Client: The site has a phenylalanine in a loop of the target, a bacterial IPT/TIG domain-containing protein, and I have an 89-residue minibinder set against it.

The target sequence is MQRYFGLILALLILGGCGSTADPLSSPPSVAIQSSPVIKRVSPTSGSTGETITIFGFGFSSEAAVNVITVGGTATTAQTYALVDPPTNGEVESLTFNVPSGASTGASGIFVTVFELTSNADIQFTVNP

The starting binder is SLYILIIIMKHKGEDTYRVYVMEKDDEEDPNWDTVLEKKISEKELDELGERLIKLLPDYADEIKKHVDAIKNPKIDNFSIEMEIDEDLQ

Co-folded model of the target and the binder:
Amino acid sequence: MQRYFGLILALLILGGCGSTADPLSSPPSVAIQSSPVIKRVSPTSGSTGETITIFGFGFSSEAAVNVITVGGTATTAQTYALVDPPTNGEVESLTFNVPSGASTGASGIFVTVFELTSNADIQFTVNP
Amino acid sequence: SLYILIIIMKHKGEDTYRVYVMEKDDEEDPNWDTVLEKKISEKELDELGERLIKLLPDYADEIKKHVDAIKNPKIDNFSIEMEIDEDLQ
């Protein structure tokens, strides 16, 4: 594992007062966002009424604020929890029940929080 | 390259913010390593924001915007992902 431990600690604890923003020959690539991010869904398939867990970050701690779209049908999360210990970008979890209107088959699952929509590359299969 | 992910969140009803720092060295690796998990005060959040602006001056307005938004609870969280090119040394 490559570590820039001193840089991260200086950023979070002491600040970068001892250095100007050089001398790397190019600046870092940066993305800043407040959209939710889904990292994993478990299980990866289910029928109407089954409870599914989404792992990621950027969710709301008020479960019902999180709107999950699965198989073209929206539903709200049943529970919210912090993941302990956090790993793999999995900081928060949501549970939901597969809604009765969800179309069968595989599709991207996504979460909407305050009109901000997550990635949709994580696949979930609705079973007949 | 070295990838750094900073996640900053505010739980409703709490006076503090949660900060997670994670790292990995392969874009395709799903396994982020957690470097830091900490609760900070609003004052510490302001200080973190100023340090991030000094580190990332080209993103100062965007950083300030997100810090202001989480404090005036327009958002519950934001994240900063950085790709640092290790081959520059």

How do they meet?

Consultant: All structures and outcomes here are computed predictions of the interface, not measurements. That phenylalanine, target F57, meets binder L5, I7 and S79. The binder's fourth strand pairs backbones with target S29, A31 and Q33, while its second strand faces target L82, P86 and V91.

Client: The first binder mutant is R18→M + F78→W + E83→Q + E86→Q. How does it fare?

Consultant: Predicted binding is greatly reduced, so the start remains the incumbent. W78 adds contact with target I32, but binder positions 18 and 11 both let go of target L82, and H11 loses its hydrogen bond to target Y80. Those losses may outweigh the gain.

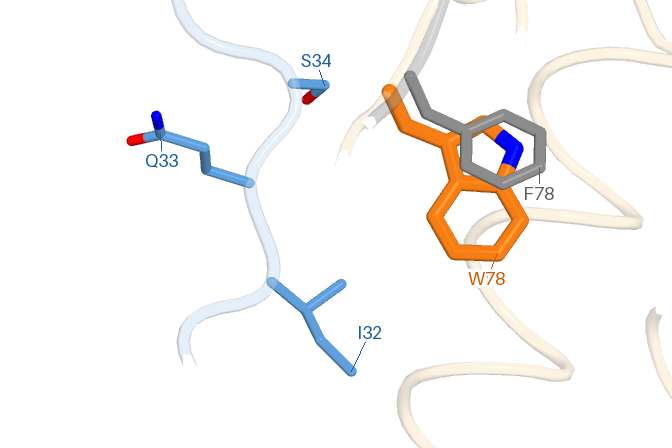
F78→W near target I32, Q33 and S34, with the old side chain gray, the new one orange and target residues blue. In every panel, a dashed line is a polar contact in that particular model; the text follows the consensus of the predictions, so the two can differ.

Client: What about K12→L + R18→A + N31→S + M82→Q?

Consultant: Predicted binding is sharply reduced, and the binder cannot be placed reliably. The replaced residues had touched target E62, L82, N88 and V30, respectively. Leucine cannot make K12's salt bridge, but no single cause can be identified.

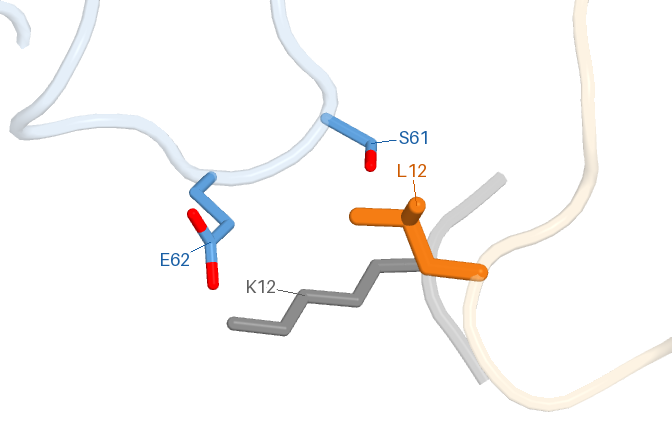
K12→L near target S61 and E62, with the mutant laid onto the earlier pose.

Client: And Y20→W + M22→F?

Consultant: Predicted binding is improved, making this the incumbent. W20 keeps target P86 and V91 and reaches L82, while F22 adds target T87 and V91. Broad aromatic rings plausibly cover this largely nonpolar patch better, though the pair shares the credit.

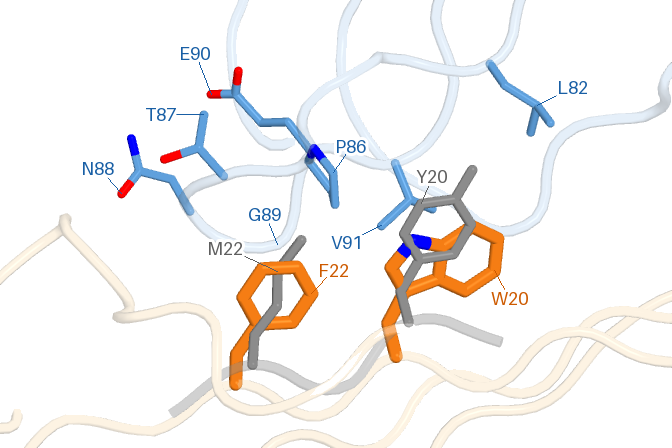
Y20→W + M22→F with target L82, P86 to G89, E90 and V91.

Client: Next is F22→Y + W32→T + E37→T + E81→W.

Consultant: Predicted binding is much reduced. Y22 hydrogen-bonds to the target backbone at N88 and G89, but T32 gives up target N88 and T37 gives up target P86. The shorter side chains probably leave this loop less well held.

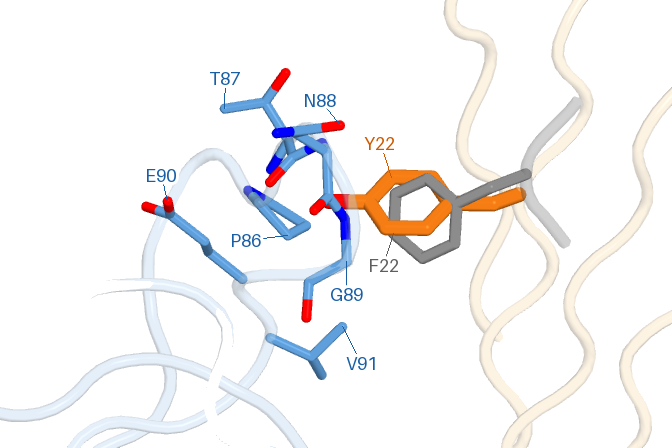
F22→Y beside the target stretch from P86 to V91.

Client: What does L48→R + E81→F do?

Consultant: It reduces predicted binding. R48 hydrogen-bonds to the backbone of target L14 but loses I13, and a charge may suit those greasy residues poorly. F81 only preserves the backbone pairing with target A31.

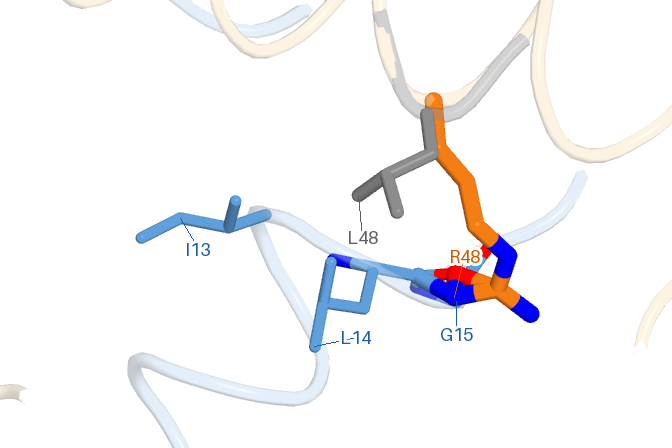
L48→R near target I13, L14 and G15.

Client: How about M9→K + P30→D + D85→P + D87→H?

Consultant: This improves predicted binding and becomes the incumbent. M9 touched target L82; K9 instead forms a salt bridge with target E92 and a hydrogen bond to the target's F59 backbone. The other three only graze the target, so the lysine is the likeliest contributor, though it is not isolated.

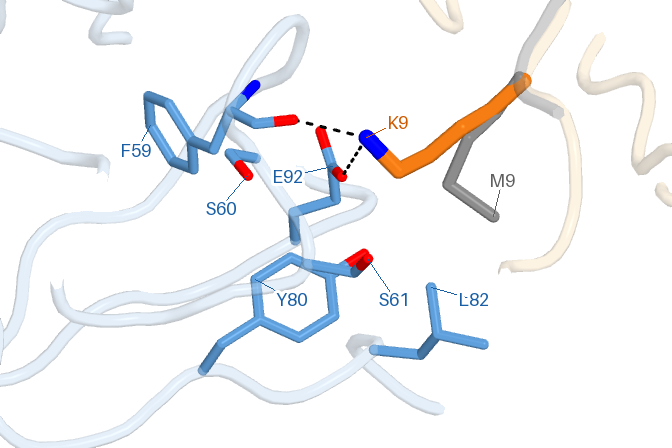
M9→K among target F59, S60, S61, Y80, L82 and E92.

Client: And F22→L + L56→G?

Consultant: Predicted binding is reduced. F22 spanned target P86 to G89 plus V91, whereas leucine just brushes G89. Glycine, lacking a side chain, surrenders L56's contacts with target L24 and V30. Both mutations appear to strip away nonpolar coverage.

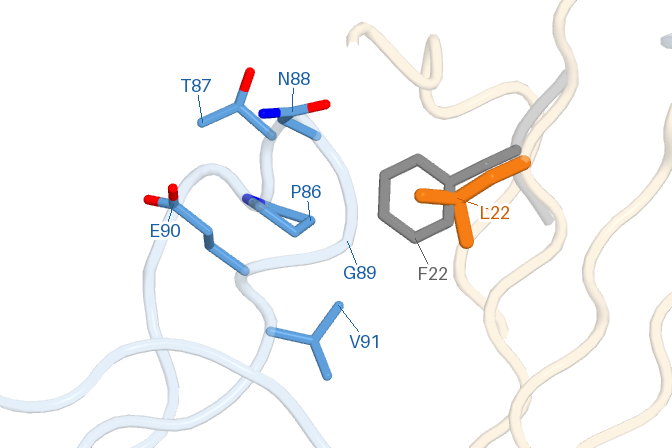
F22→L beside target residues P86 to V91.

Client: What happens with K9→I + H11→K + E37→K + L55→I?

Consultant: The result is reduced predicted binding. K37 turns a like-charge encounter with target D84 into a salt bridge, but I9 can make neither of lysine's bonds to target E92 and F59. I55 also loses its hold on target L9 and L24. The new charge pair seems insufficient compensation.

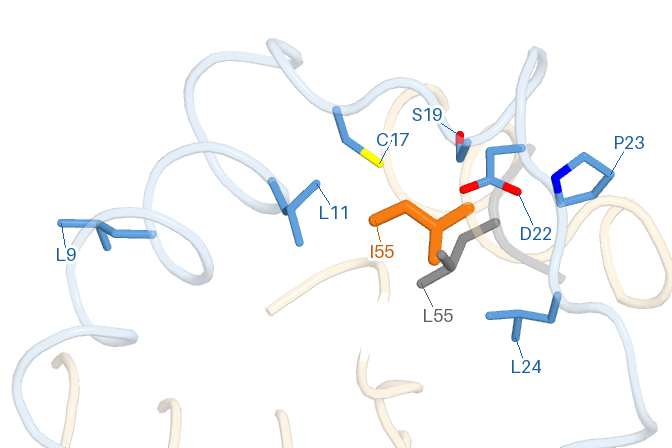
L55→I near target L9, L11, C17, S19, D22, P23 and L24.

Client: And I4→A + H11→L + E23→K + L55→I?

Consultant: Predicted binding is improved, and this takes over as incumbent. The pose shifts, and binder L11 and R18 both settle against target L82, a natural partner for leucine. Binder positions 4, 23 and 55 lose their contacts, so the gain may come from L11 or the shift. I55 appears in both this mutant and the previous one, so it cannot alone explain their outcomes.

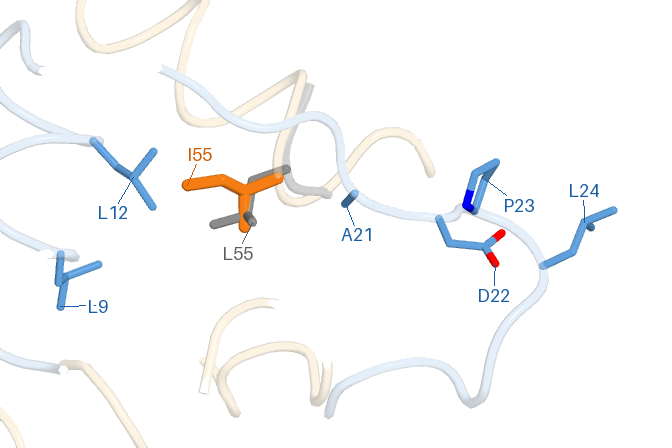
L55→I near target L9, L12, A21, D22, P23 and L24.

Client: What of K23→E + D25→E + L36→G + R51→K?

Consultant: Predicted binding is essentially unchanged, and the incumbent stays. Binder L36 and R51 only skimmed target A10 and I13, and none of the replacements makes lasting contact. These positions seem peripheral.

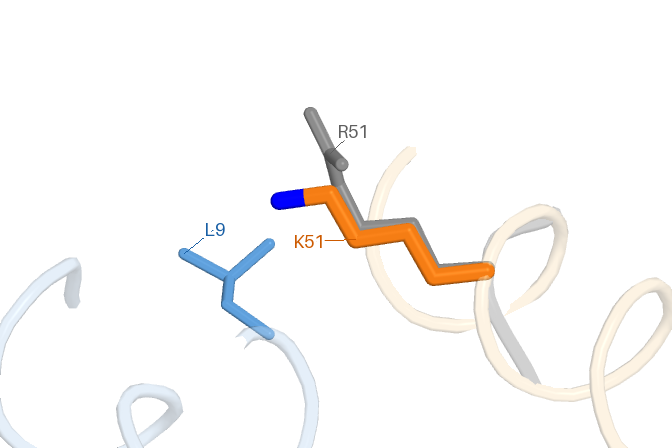
R51→K near target L9, with the old binder laid onto the new pose.

Client: Then W20→V + K54→Y + Y59→F + N77→L?

Consultant: Here predicted binding is reduced. The pose moves, and the small V20 retains target P86 and V91 but no longer reaches L82, a plausible cost. F59 in the binder keeps tyrosine's contacts, L77 adds target F57, and Y54 stays clear of the target.

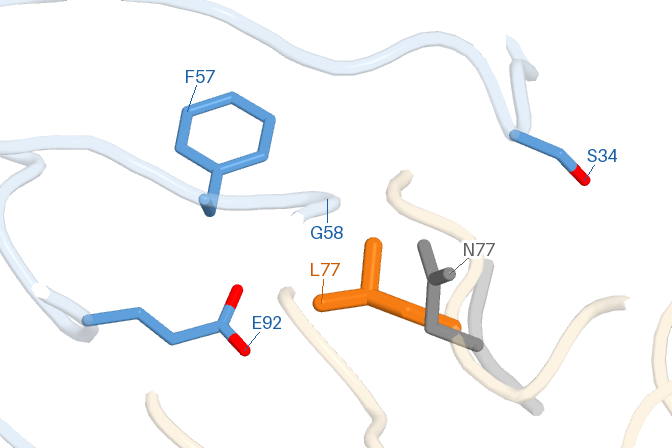
N77→L with target S34, F57, G58 and E92.

Client: How does V35→I + K38→R + L48→P + E81→Q do?

Consultant: Predicted binding is heavily reduced. The contacts don't explain it, since I35, R38 and P48 gain neighbors among target G6, I13 and L14, and Q81 stays paired with target A31. Proline may disrupt the binder's first helix.

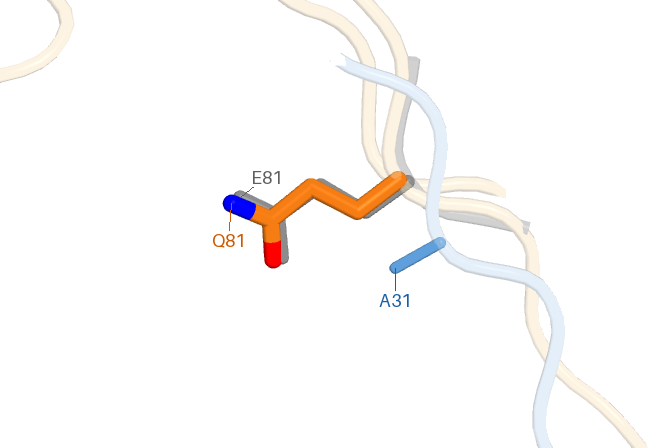
E81→Q beside target A31.

Client: And W20→M + L48→I + S79→T + I80→Y?

Consultant: There is a large reduction in predicted binding. T79 adds a hydrogen bond to target Q33 and Y80 of the binder still meets target I32, but the pose shifts. Binder M20 and R18 lose target L82, while binder I7 and L56 lose target V91 and V30. Thinner nonpolar contact could be responsible.

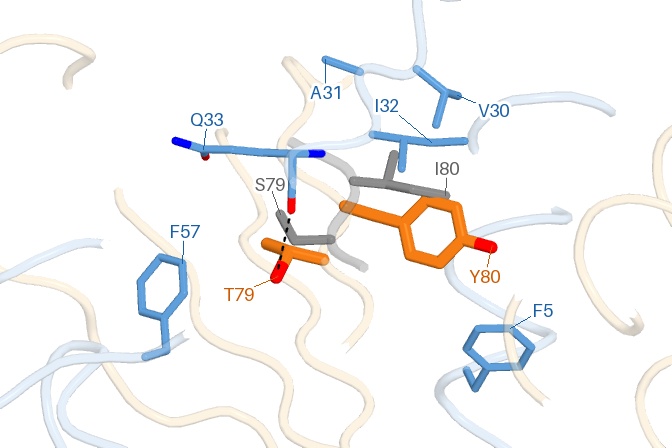
S79→T + I80→Y near target F5, V30 to Q33 and F57.

Client: What about V21→M + P57→Y + F78→D + H87→T?

Consultant: Predicted binding is greatly reduced. The binder adopts a different pose, losing V21's contact with target L9 and H87's with target A21. F78 hardly touched the target, so aspartate there might instead be unsettling the binder's own fold.

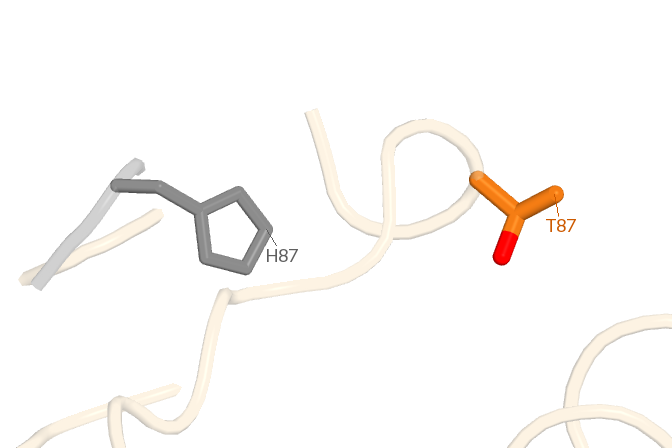
H87→T with the old binder laid onto the new pose and no target residue close enough to draw.

Client: And H66→F + E83→F?

Consultant: That pair reduces predicted binding substantially. F66 still meets target I32, and F83 keeps its backbone bond to target S29 but loses glutamate's snug fit against P28 and S29. These modest changes don't fully account for the drop.

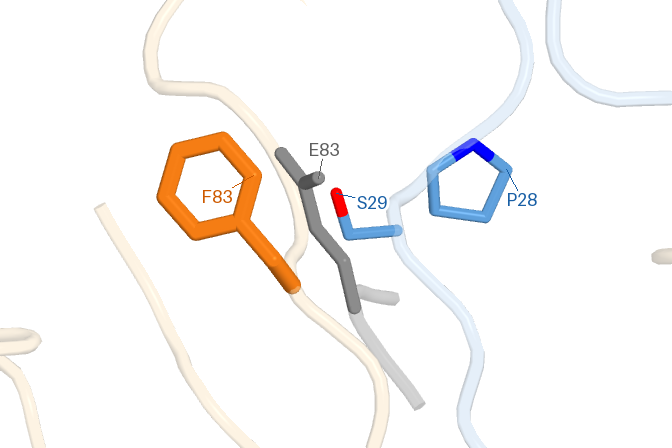
E83→F beside target P28 and S29.

Client: What does L5→A + I7→V + I63→V + S79→D give?

Consultant: Much reduced predicted binding. A5 no longer reaches target F57, V7 loses target V91, and D79 puts a charge beside the F57 ring. Binder W32 picks up that ring as the pose shifts, apparently without making up for the smaller side chains.

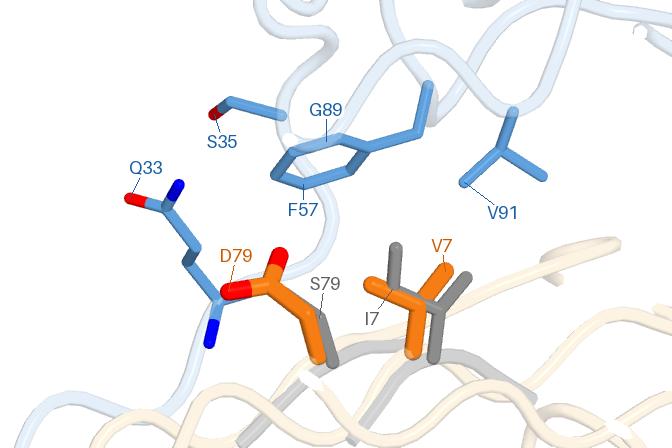
S79→D + I7→V with target Q33, S35, F57, G89 and V91.

Client: And W20→Y + F22→M + N31→D + P57→E?

Consultant: Predicted binding is strongly reduced. Restoring the starting residues at binder positions 20 and 22 loses target L82 from the first and target T87, N88 and V91 from the second. Despite a new salt bridge from binder D30 to target K39, the result again points to the value of the aromatic pair.

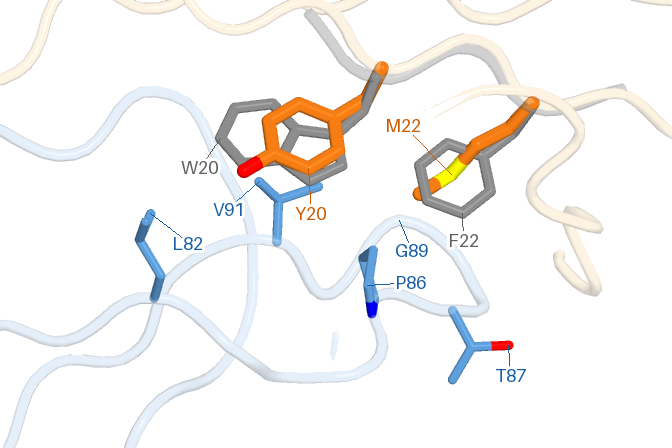
W20→Y + F22→M near target L82, P86, T87, G89 and V91, with the old binder laid onto the new pose.

Client: Which design is best overall?

Consultant: The incumbent carrying I4→A + M9→K + H11→L + Y20→W + M22→F + E23→K + P30→D + L55→I + D85→P + D87→H. Its predicted binding is greatly improved over the start, with a confidently modelled interface.

Its sequence is SLYALIIIKKLKGEDTYRVWVFKKDDEEDDNWDTVLEKKISEKELDELGERLIKILPDYADEIKKHVDAIKNPKIDNFSIEMEIPEHLQ

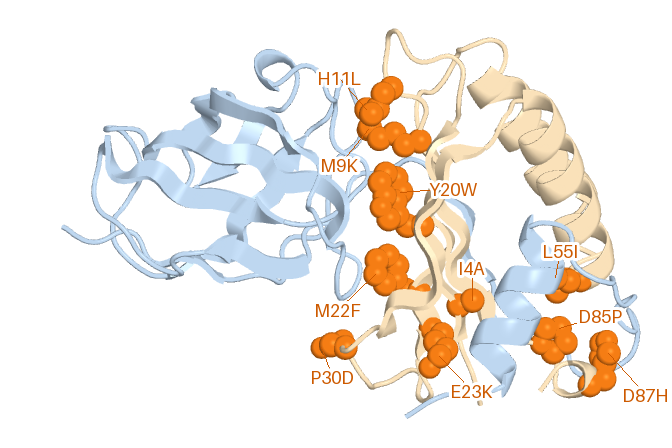
The final complex, with the target pale blue, the binder pale orange and side chains that differ from the start as orange spheres.

Client: So what does this target want from a binder?

Consultant: The predictions favor large aromatics, binder W20 and F22, over target L82, P86 and V91, with binder L11 also covering L82 and binder W32 holding target N88. They favor lysine at binder position 9 for target E92 and the F59 backbone, and full-sized aliphatics at binder positions 5 and 7 against target F57. Binder S79, E81 and E83 supply the strand pairing, while binder L56, Y59 and I80 give target V30 and I32 nonpolar cover.

Since mutations came in groups, the cautions are inferences. The predictions argue against shrinking those hydrophobic side chains, putting a charge beside target F57 or a proline within the binder's first helix, and trading broad nonpolar contact for a stray hydrogen bond or salt bridge.